The binder in this series, a nanobody, covered a surface of helices, strands and adjoining loops on a putative alpha/beta-fold hydrolase from Streptomyces. The helices presented basic and hydrophobic side chains, while the strands carried tyrosines, threonines and charged residues.

Target sequence: MAERKPKRTVYHVTPDKQETATRQWQVQHKEGRHEVREPHGTQREAIMAARQQAKQHKPAQVVVHGTDGRIRTEYTYGDDPRNIPG

Starting nanobody: EVQLVESGGGLVQAGGSLRLFCAASGFTFSDRDMAWLRQAPGKRREWVAYIDGDGDTAYADSVRDRFTISRDNAKNTVSLQMNSLKPEDTAIYFCAAMAPGSFAIPIEEEGYVHWGQGTQVTVSS

Co-folded model of the target and the binder:
Amino acid sequence: MAERKPKRTVYHVTPDKQETATRQWQVQHKEGRHEVREPHGTQREAIMAARQQAKQHKPAQVVVHGTDGRIRTEYTYGDDPRNIPG
Amino acid sequence: EVQLVESGGGLVQAGGSLRLFCAASGFTFSDRDMAWLRQAPGKRREWVAYIDGDGDTAYADSVRDRFTISRDNAKNTVSLQMNSLKPEDTAIYFCAAMAPGSFAIPIEEEGYVHWGQGTQVTVSS
Repeated sequence: MAERKPKRTVYHVTPDKQETATRQWQVQHKEGRHEVREPHGTQREAIMAARQQAKQHKPAQVVVHGTDGRIRTEYTYGDDPRNIPG
Repeated sequence: EVQLVESGGGLVQAGGSLRLFCAASGFTFSDRDMAWLRQAPGKRREWVAYIDGDGDTAYADSVRDRFTISRDNAKNTVSLQMNSLKPEDTAIYFCAAMAPGSFAIPIEEEGYVHWGQGTQVTVSS
């Protein structure tokens, strides 16, 4: 049986520039052909929401962007750790 | 009594590798999120790598392709394999344990309730 590569969902935590009054954050990922976006009031809230979703839908990554668009942090869920229990 | 004891630090040339170890005792290790943080001279302590109880990992962008965090729940240890070391990796490296049930994120130092004494890593050019 050939080994199947799992599809990896990538959740991006990005600033939501659509609001003019205050900075807002969002979690975005693709479900098939559609982009799903969920707004959050703070980066911390967006990070926690994205991590929860990634844990429930492994394999997944959470990529956290700063306000300048640069990647700051990457969480990986479902990667094979190189460790073997002793 | 909770203890975290780091080892494996030392002097290494740029481009080299080093493996850090953290031995944990005095708490239920297997379900505790663990991390490595580091403090370079004159700088704020910064988070480096994180591993949750399920073995899933997170890394700061500056290290994600060079460092690997791992855990051995049978031995109550966390390791940090550091490859392609650079002089800017010079720092005291700390092992830390997140509070159980915490909603803190890895970069939030206030979420860590147990800390080791640290081990020095020095990378020479």

All structures and binding outcomes here were predicted by computer, and none was measured. Residues are numbered sequentially along each chain, not by an antibody scheme.

## Round 1

In the binder's CDR2, aspartate 56 was changed to asparagine. The starting design could not be placed reliably on the target, so Asp56 had no assignable contacts. The variant ranked worse. It lacked a dependable pose too, leaving the cost of removing the charge unexplained.

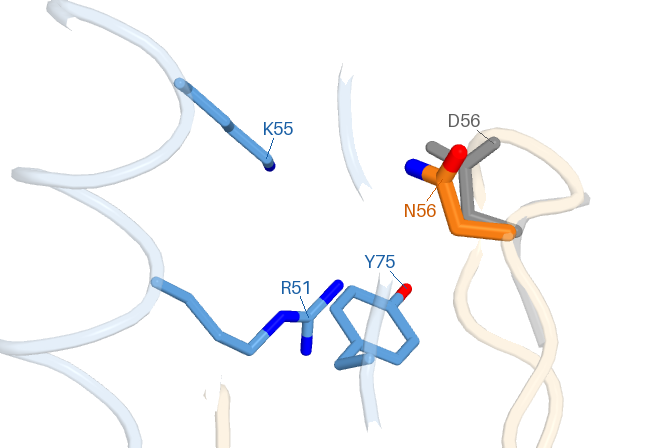
Aspartate 56 (gray) to asparagine (orange), with target Arg51, Lys55 and Tyr75 (blue) and the old binder overlaid on the new pose. The close-ups each come from a single predicted structure, whose polar contacts are dashed; a bond that most other predictions lack is treated as absent in the text.

## Round 2

Two CDR3 substitutions were made in the starting design, phenylalanine 103 to isoleucine and isoleucine 105 to tryptophan. Neither old residue had known partners. Predicted affinity was lower. Placement stayed uncertain, and neither substitution could be singled out.

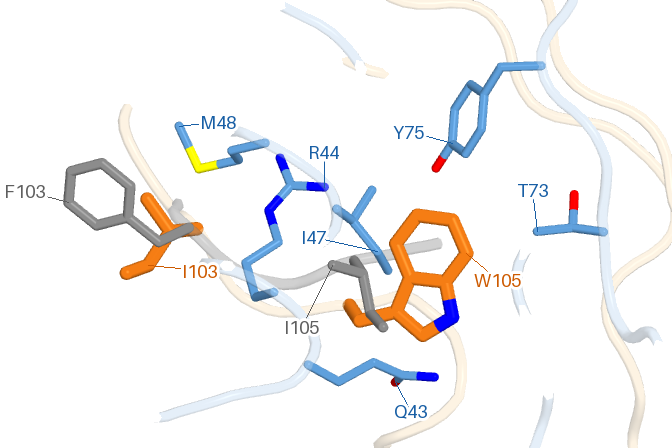
Phenylalanine 103 to isoleucine and isoleucine 105 to tryptophan, overlaid near target Arg44, Ile47 and Met48.

## Round 3

Alanine 58 to phenylalanine in CDR2 was paired with alanine 104 to lysine in CDR3, again without established contacts. The pair was computed to be unfavorable. Both added bulk, but no trustworthy structure showed whether that mattered.

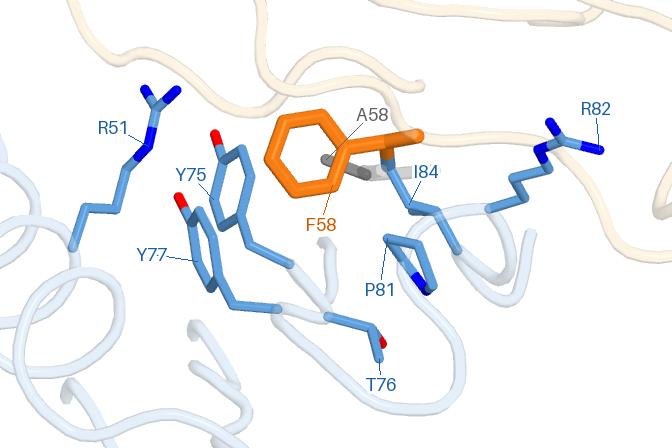
Alanine 58 to phenylalanine, with target Tyr75, Thr76 and Tyr77.

## Round 4

Aspartate 56, its partners still undefined, was changed to threonine. This was predicted to impair binding, and the start remained the running best. No pose was resolved, though losses with two neutral replacements hinted that the charge was useful.

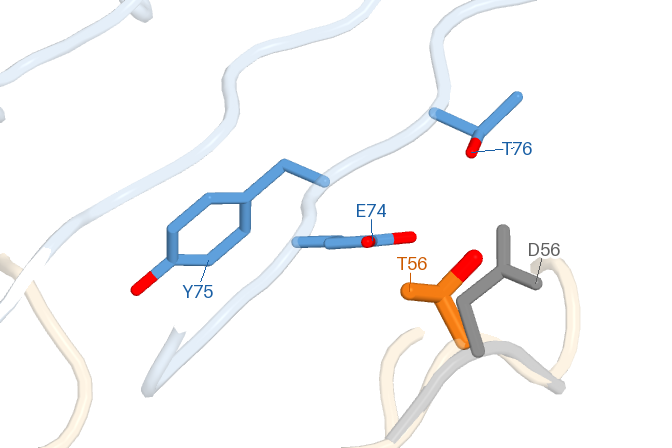
Aspartate 56 to threonine, overlaid near target Glu74, Tyr75 and Thr76.

## Round 5

Isoleucine 105, also without defined contacts, was changed to leucine. Predicted affinity was far higher, and the variant became the running best. The complex now had a credible pose, with Leu105 resting against target Arg44 and Ile47. Leucine branches one carbon farther from the backbone than isoleucine, which probably fitted this helical surface better.

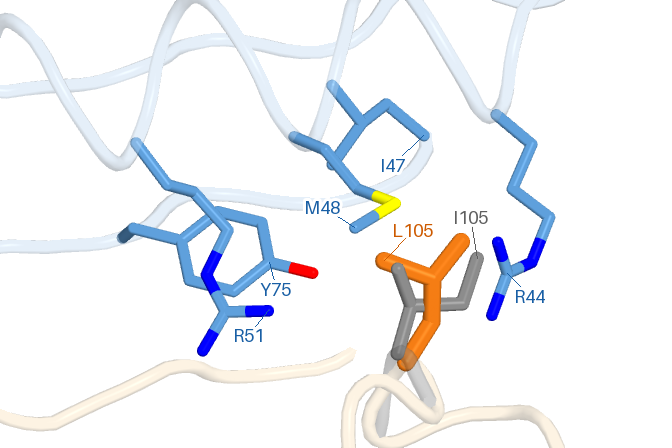
Isoleucine 105 to leucine, with target Arg44, Ile47 and Met48.

## Round 6

In the Leu105 design, alanine 58, which lay against target Tyr75, was changed to asparagine. The variant ranked far worse. Its placement became uncertain, perhaps because a larger, polar amide did not suit the methyl group's spot beside the ring.

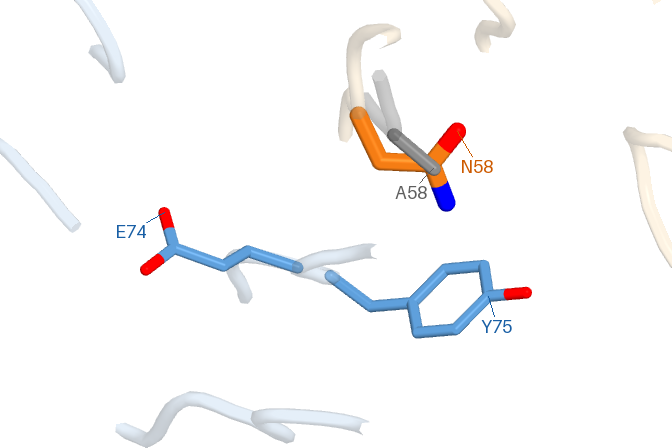
Alanine 58 to asparagine, with target Glu74 and Tyr75.

## Round 7

Phenylalanine 103 to tryptophan was combined with glutamate 108 to valine. Phe103 had touched target Met48 and hydrogen-bonded through its backbone to target Arg44, while Glu108 had leaned on that arginine and formed a salt bridge with it. Together they were predicted to be very harmful. No reliable pose remained. Loss of the salt bridge was a plausible cause, but so was the bulkier ring.

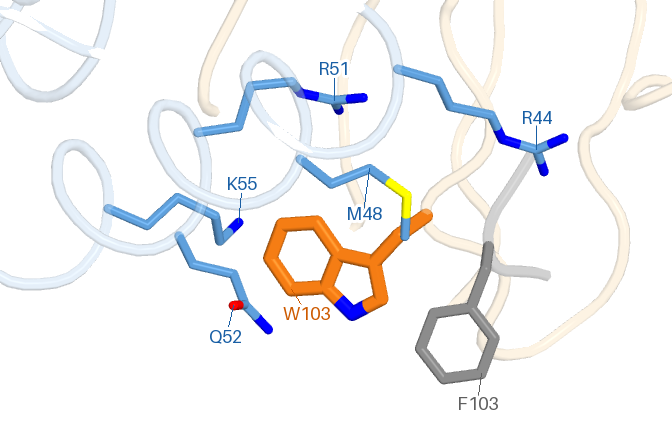
Phenylalanine 103 to tryptophan, with target Arg44, Met48 and Arg51.

## Round 8

Aspartate 56 was changed to arginine. In the running best, the aspartate formed a salt bridge with target Lys58, packed against Tyr77 and hydrogen-bonded to the backbone of Gly78. Predicted affinity was much lower, and the variant could not be placed with confidence. A positive charge likely repelled Lys58, in keeping with the earlier losses on removing this acid.

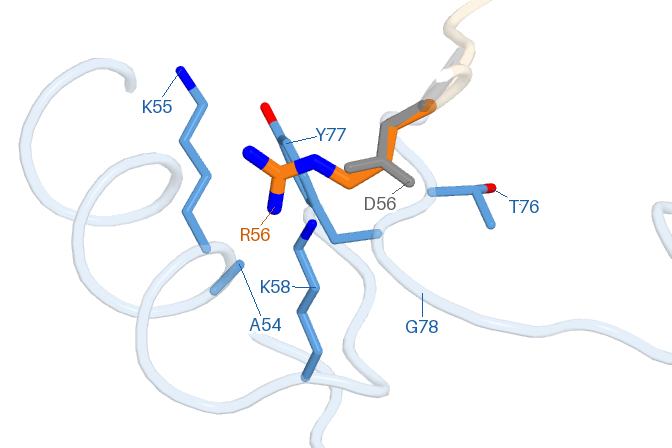
Aspartate 56 to arginine, overlaid on the earlier pose with target Lys58, Tyr77 and Gly78.

## Round 9

Phenylalanine 103, in contact with target Arg44 and Met48, was changed to glutamate. The substitution was predicted to improve binding and was carried forward. Glu103 kept both the backbone hydrogen bond and the packing, so the contacts did not explain the gain. A negative charge may have complemented the basic helical surface.

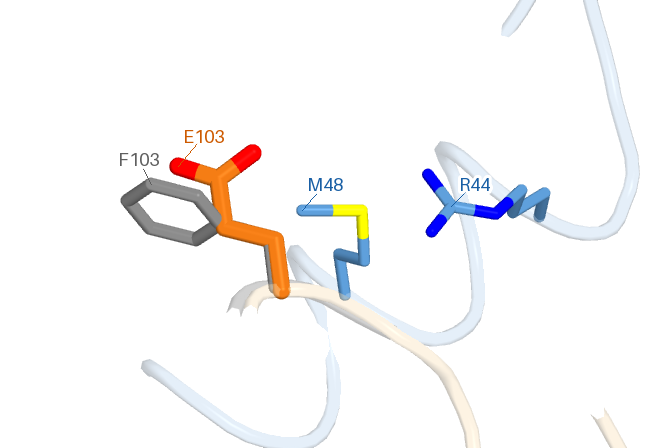
Phenylalanine 103 to glutamate, with target Arg44 and Met48.

## Round 10

Aspartate 52, a CDR2 residue that only grazed target Tyr77, was changed to glutamine. This was computed to be strongly unfavorable. Gln52 brushed target Arg51, Lys55 and Tyr77, contacts too faint to account for the drop. The aspartate may have attracted those basic residues or supported the loop's shape.

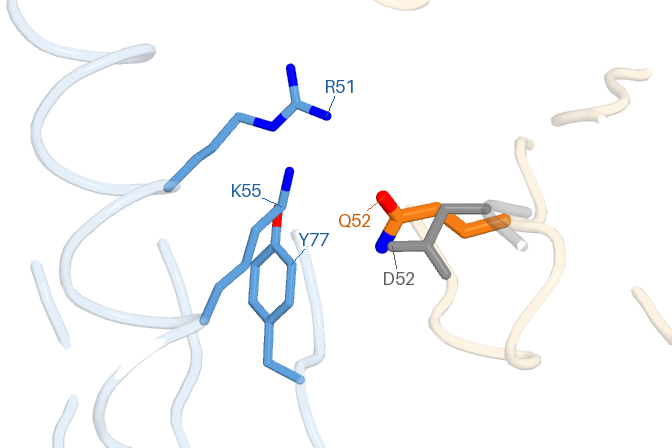
Aspartate 52 to glutamine, with target Arg51, Lys55 and Tyr77.

## Round 11

Threonine 57 to serine accompanied proline 106 to phenylalanine. Thr57 had shared a main-chain hydrogen bond with target Thr76, and Pro106 had sat against target Tyr75. The pair ranked far worse and gave no dependable pose. Since serine can make the same main-chain bond, suspicion fell on losing the rigid proline, although the effects were not separated.

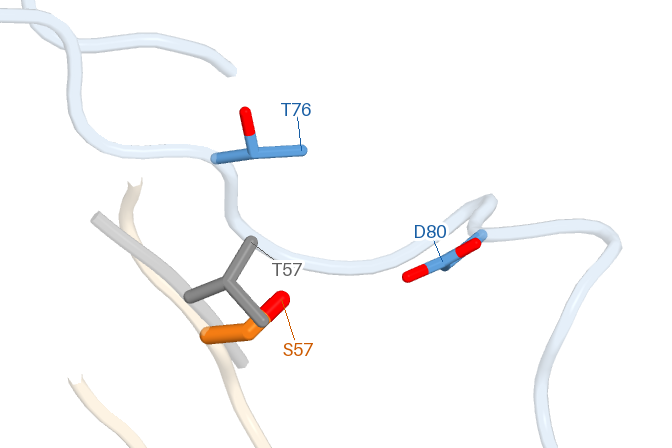
Threonine 57 to serine, with target Thr76 and Asp80.

## Round 12

Glutamate 103 and proline 106 were both changed to tyrosine. The former had contacted target Arg44 and Met48, the latter target Tyr75. Binding was predicted to be severely impaired. The new contacts could not be assigned, and either the lost charge or the lost proline could have been responsible.

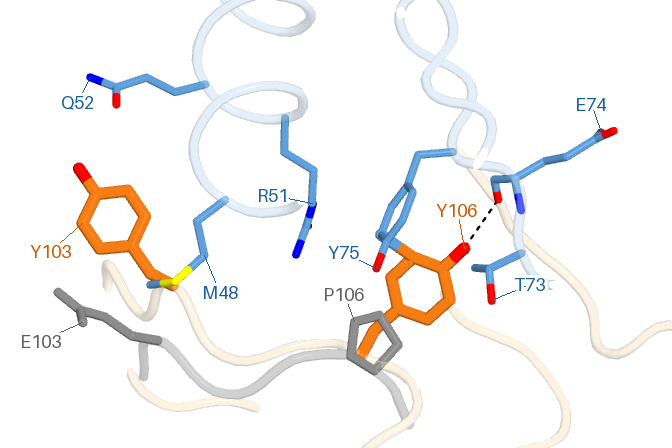
Glutamate 103 and proline 106 to tyrosine, with target Met48, Arg51 and Tyr75.

## Round 13

Alanine 104 to tryptophan was made together with isoleucine 107 to glutamate. Ala104 had lightly touched target Arg44 and Arg51, while Ile107 had no consistent partner. The combination was predicted to be helpful, and both substitutions joined the running best.

Trp104 skimmed target Arg44, Met48 and Arg51, and Glu107 just reached target Tyr75. Elsewhere, binder Leu105 gained packing against target Met48, and binder Arg64 lost its backbone hydrogen bond to target Arg82. CDR3 may have settled more snugly or benefited from the extra negative charge, but neither substitution could be credited alone.

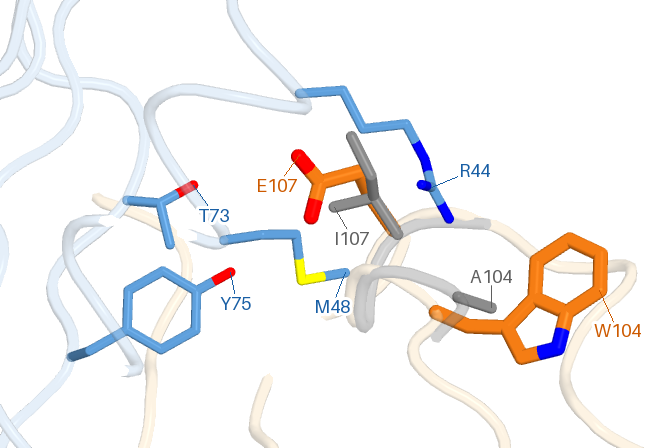
Alanine 104 to tryptophan and isoleucine 107 to glutamate, with target Arg44, Met48 and Tyr75.

## Round 14

Tyrosine 59 in CDR2, paired backbone to backbone with target Glu74, was changed to histidine. Predicted affinity was about the same, and Tyr59 was retained. His59 made the same hydrogen bond, presumably because that bond did not involve the side chain.

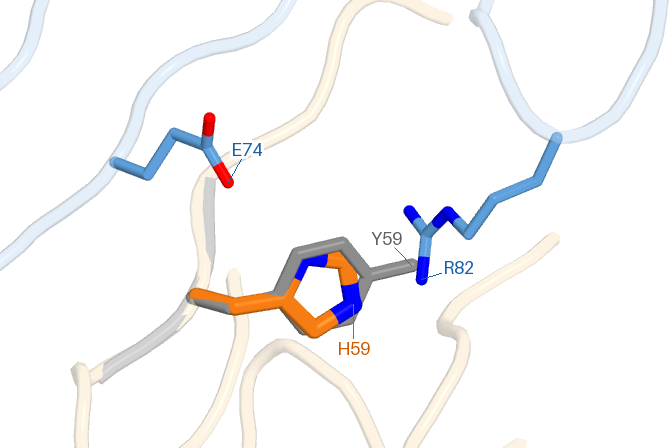
Tyrosine 59 to histidine, with target Glu74 and Arg82.

## Round 15

Glutamate 103, still contacting target Arg44 and Met48, was shortened to aspartate. The substitution was predicted to be harmless but offered no clear gain, so Glu103 stayed. Asp103 kept the backbone bond to Arg44 and lost the Met48 packing, while binder Arg64 regained its bond to target Arg82. Charge seemed to matter more than length, though the restored bond might have offset a loss.

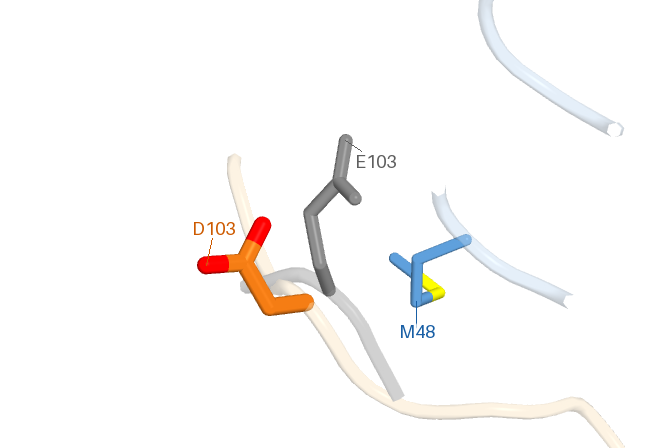
Glutamate 103 to aspartate, with target Met48.

## Round 16

Proline 106, which rested on target Tyr75, was changed to tyrosine, this time alone. The variant ranked far worse than the running best and had no reliable placement. Proline probably shaped CDR3 or fitted a space too tight for an aromatic ring, which could also explain rounds 11 and 12.

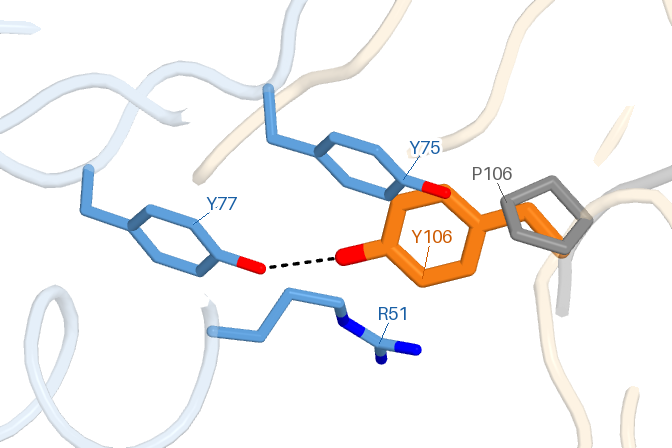
Proline 106 to tyrosine, with target Arg51, Tyr75 and Tyr77.

## Round 17

Alanine 58 to leucine was paired with glutamate 103 to methionine. Ala58 had touched target Tyr75, and Glu103 target Arg44 and Met48. The pair was computed to be highly unfavorable, leaving the pose unresolved. Crowding at position 58 would fit the asparagine and phenylalanine variants, but losing the charge at 103 may have contributed.

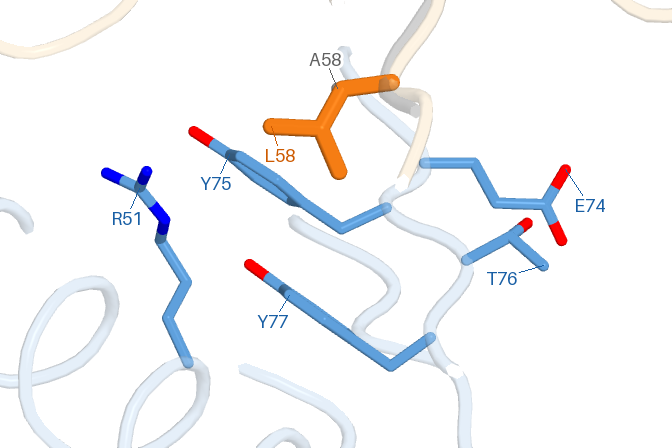
Alanine 58 to leucine, overlaid on the earlier pose with target Glu74, Tyr75 and Thr76.

## Final design and target preferences

The best design came from round 13 and ranked far better than the start. It carried phenylalanine 103 to glutamate, alanine 104 to tryptophan, isoleucine 105 to leucine and isoleucine 107 to glutamate.

Final sequence: EVQLVESGGGLVQAGGSLRLFCAASGFTFSDRDMAWLRQAPGKRREWVAYIDGDGDTAYADSVRDRFTISRDNAKNTVSLQMNSLKPEDTAIYFCAAMAPGSEWLPEEEEGYVHWGQGTQVTVSS

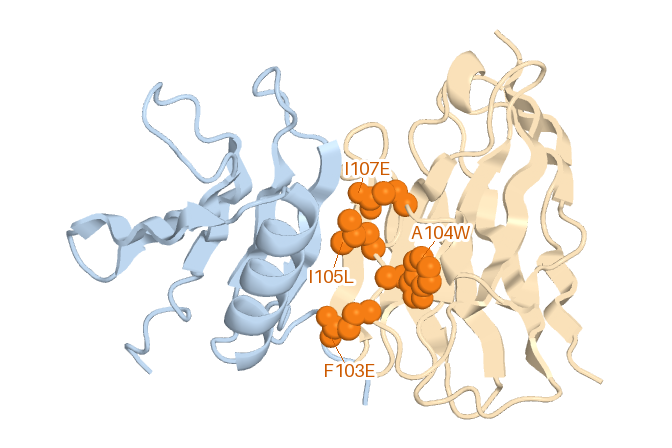
The final complex, with the target pale blue, the binder pale orange and side chains that differ from the start as orange spheres.

In its confidently modelled interface, binder Thr57, Tyr59 and Asp61 made main-chain hydrogen bonds with target Thr76, Glu74 and Arg72, respectively. From the binder's framework, Trp47 packed against target Thr73 and Arg64 formed a salt bridge with target Glu74, though no framework position was varied.

Against the target's helical surface, the predictions favored leucine at binder position 105 amid acidic residues: glutamate or aspartate at 103, and Glu108 paired with target Arg44, although 108 was never tested alone. Trp104 and Glu107 were favored as a pair. Along the strand, the predictions favored compact Ala58 and Pro106 against target Tyr75, with aspartates nearby at 52 and 56, the latter facing target Lys58. Position 59 accepted tyrosine or histidine. The predictions argued against removing either of those CDR2 acids, enlarging Ala58 or replacing Pro106 with an aromatic residue.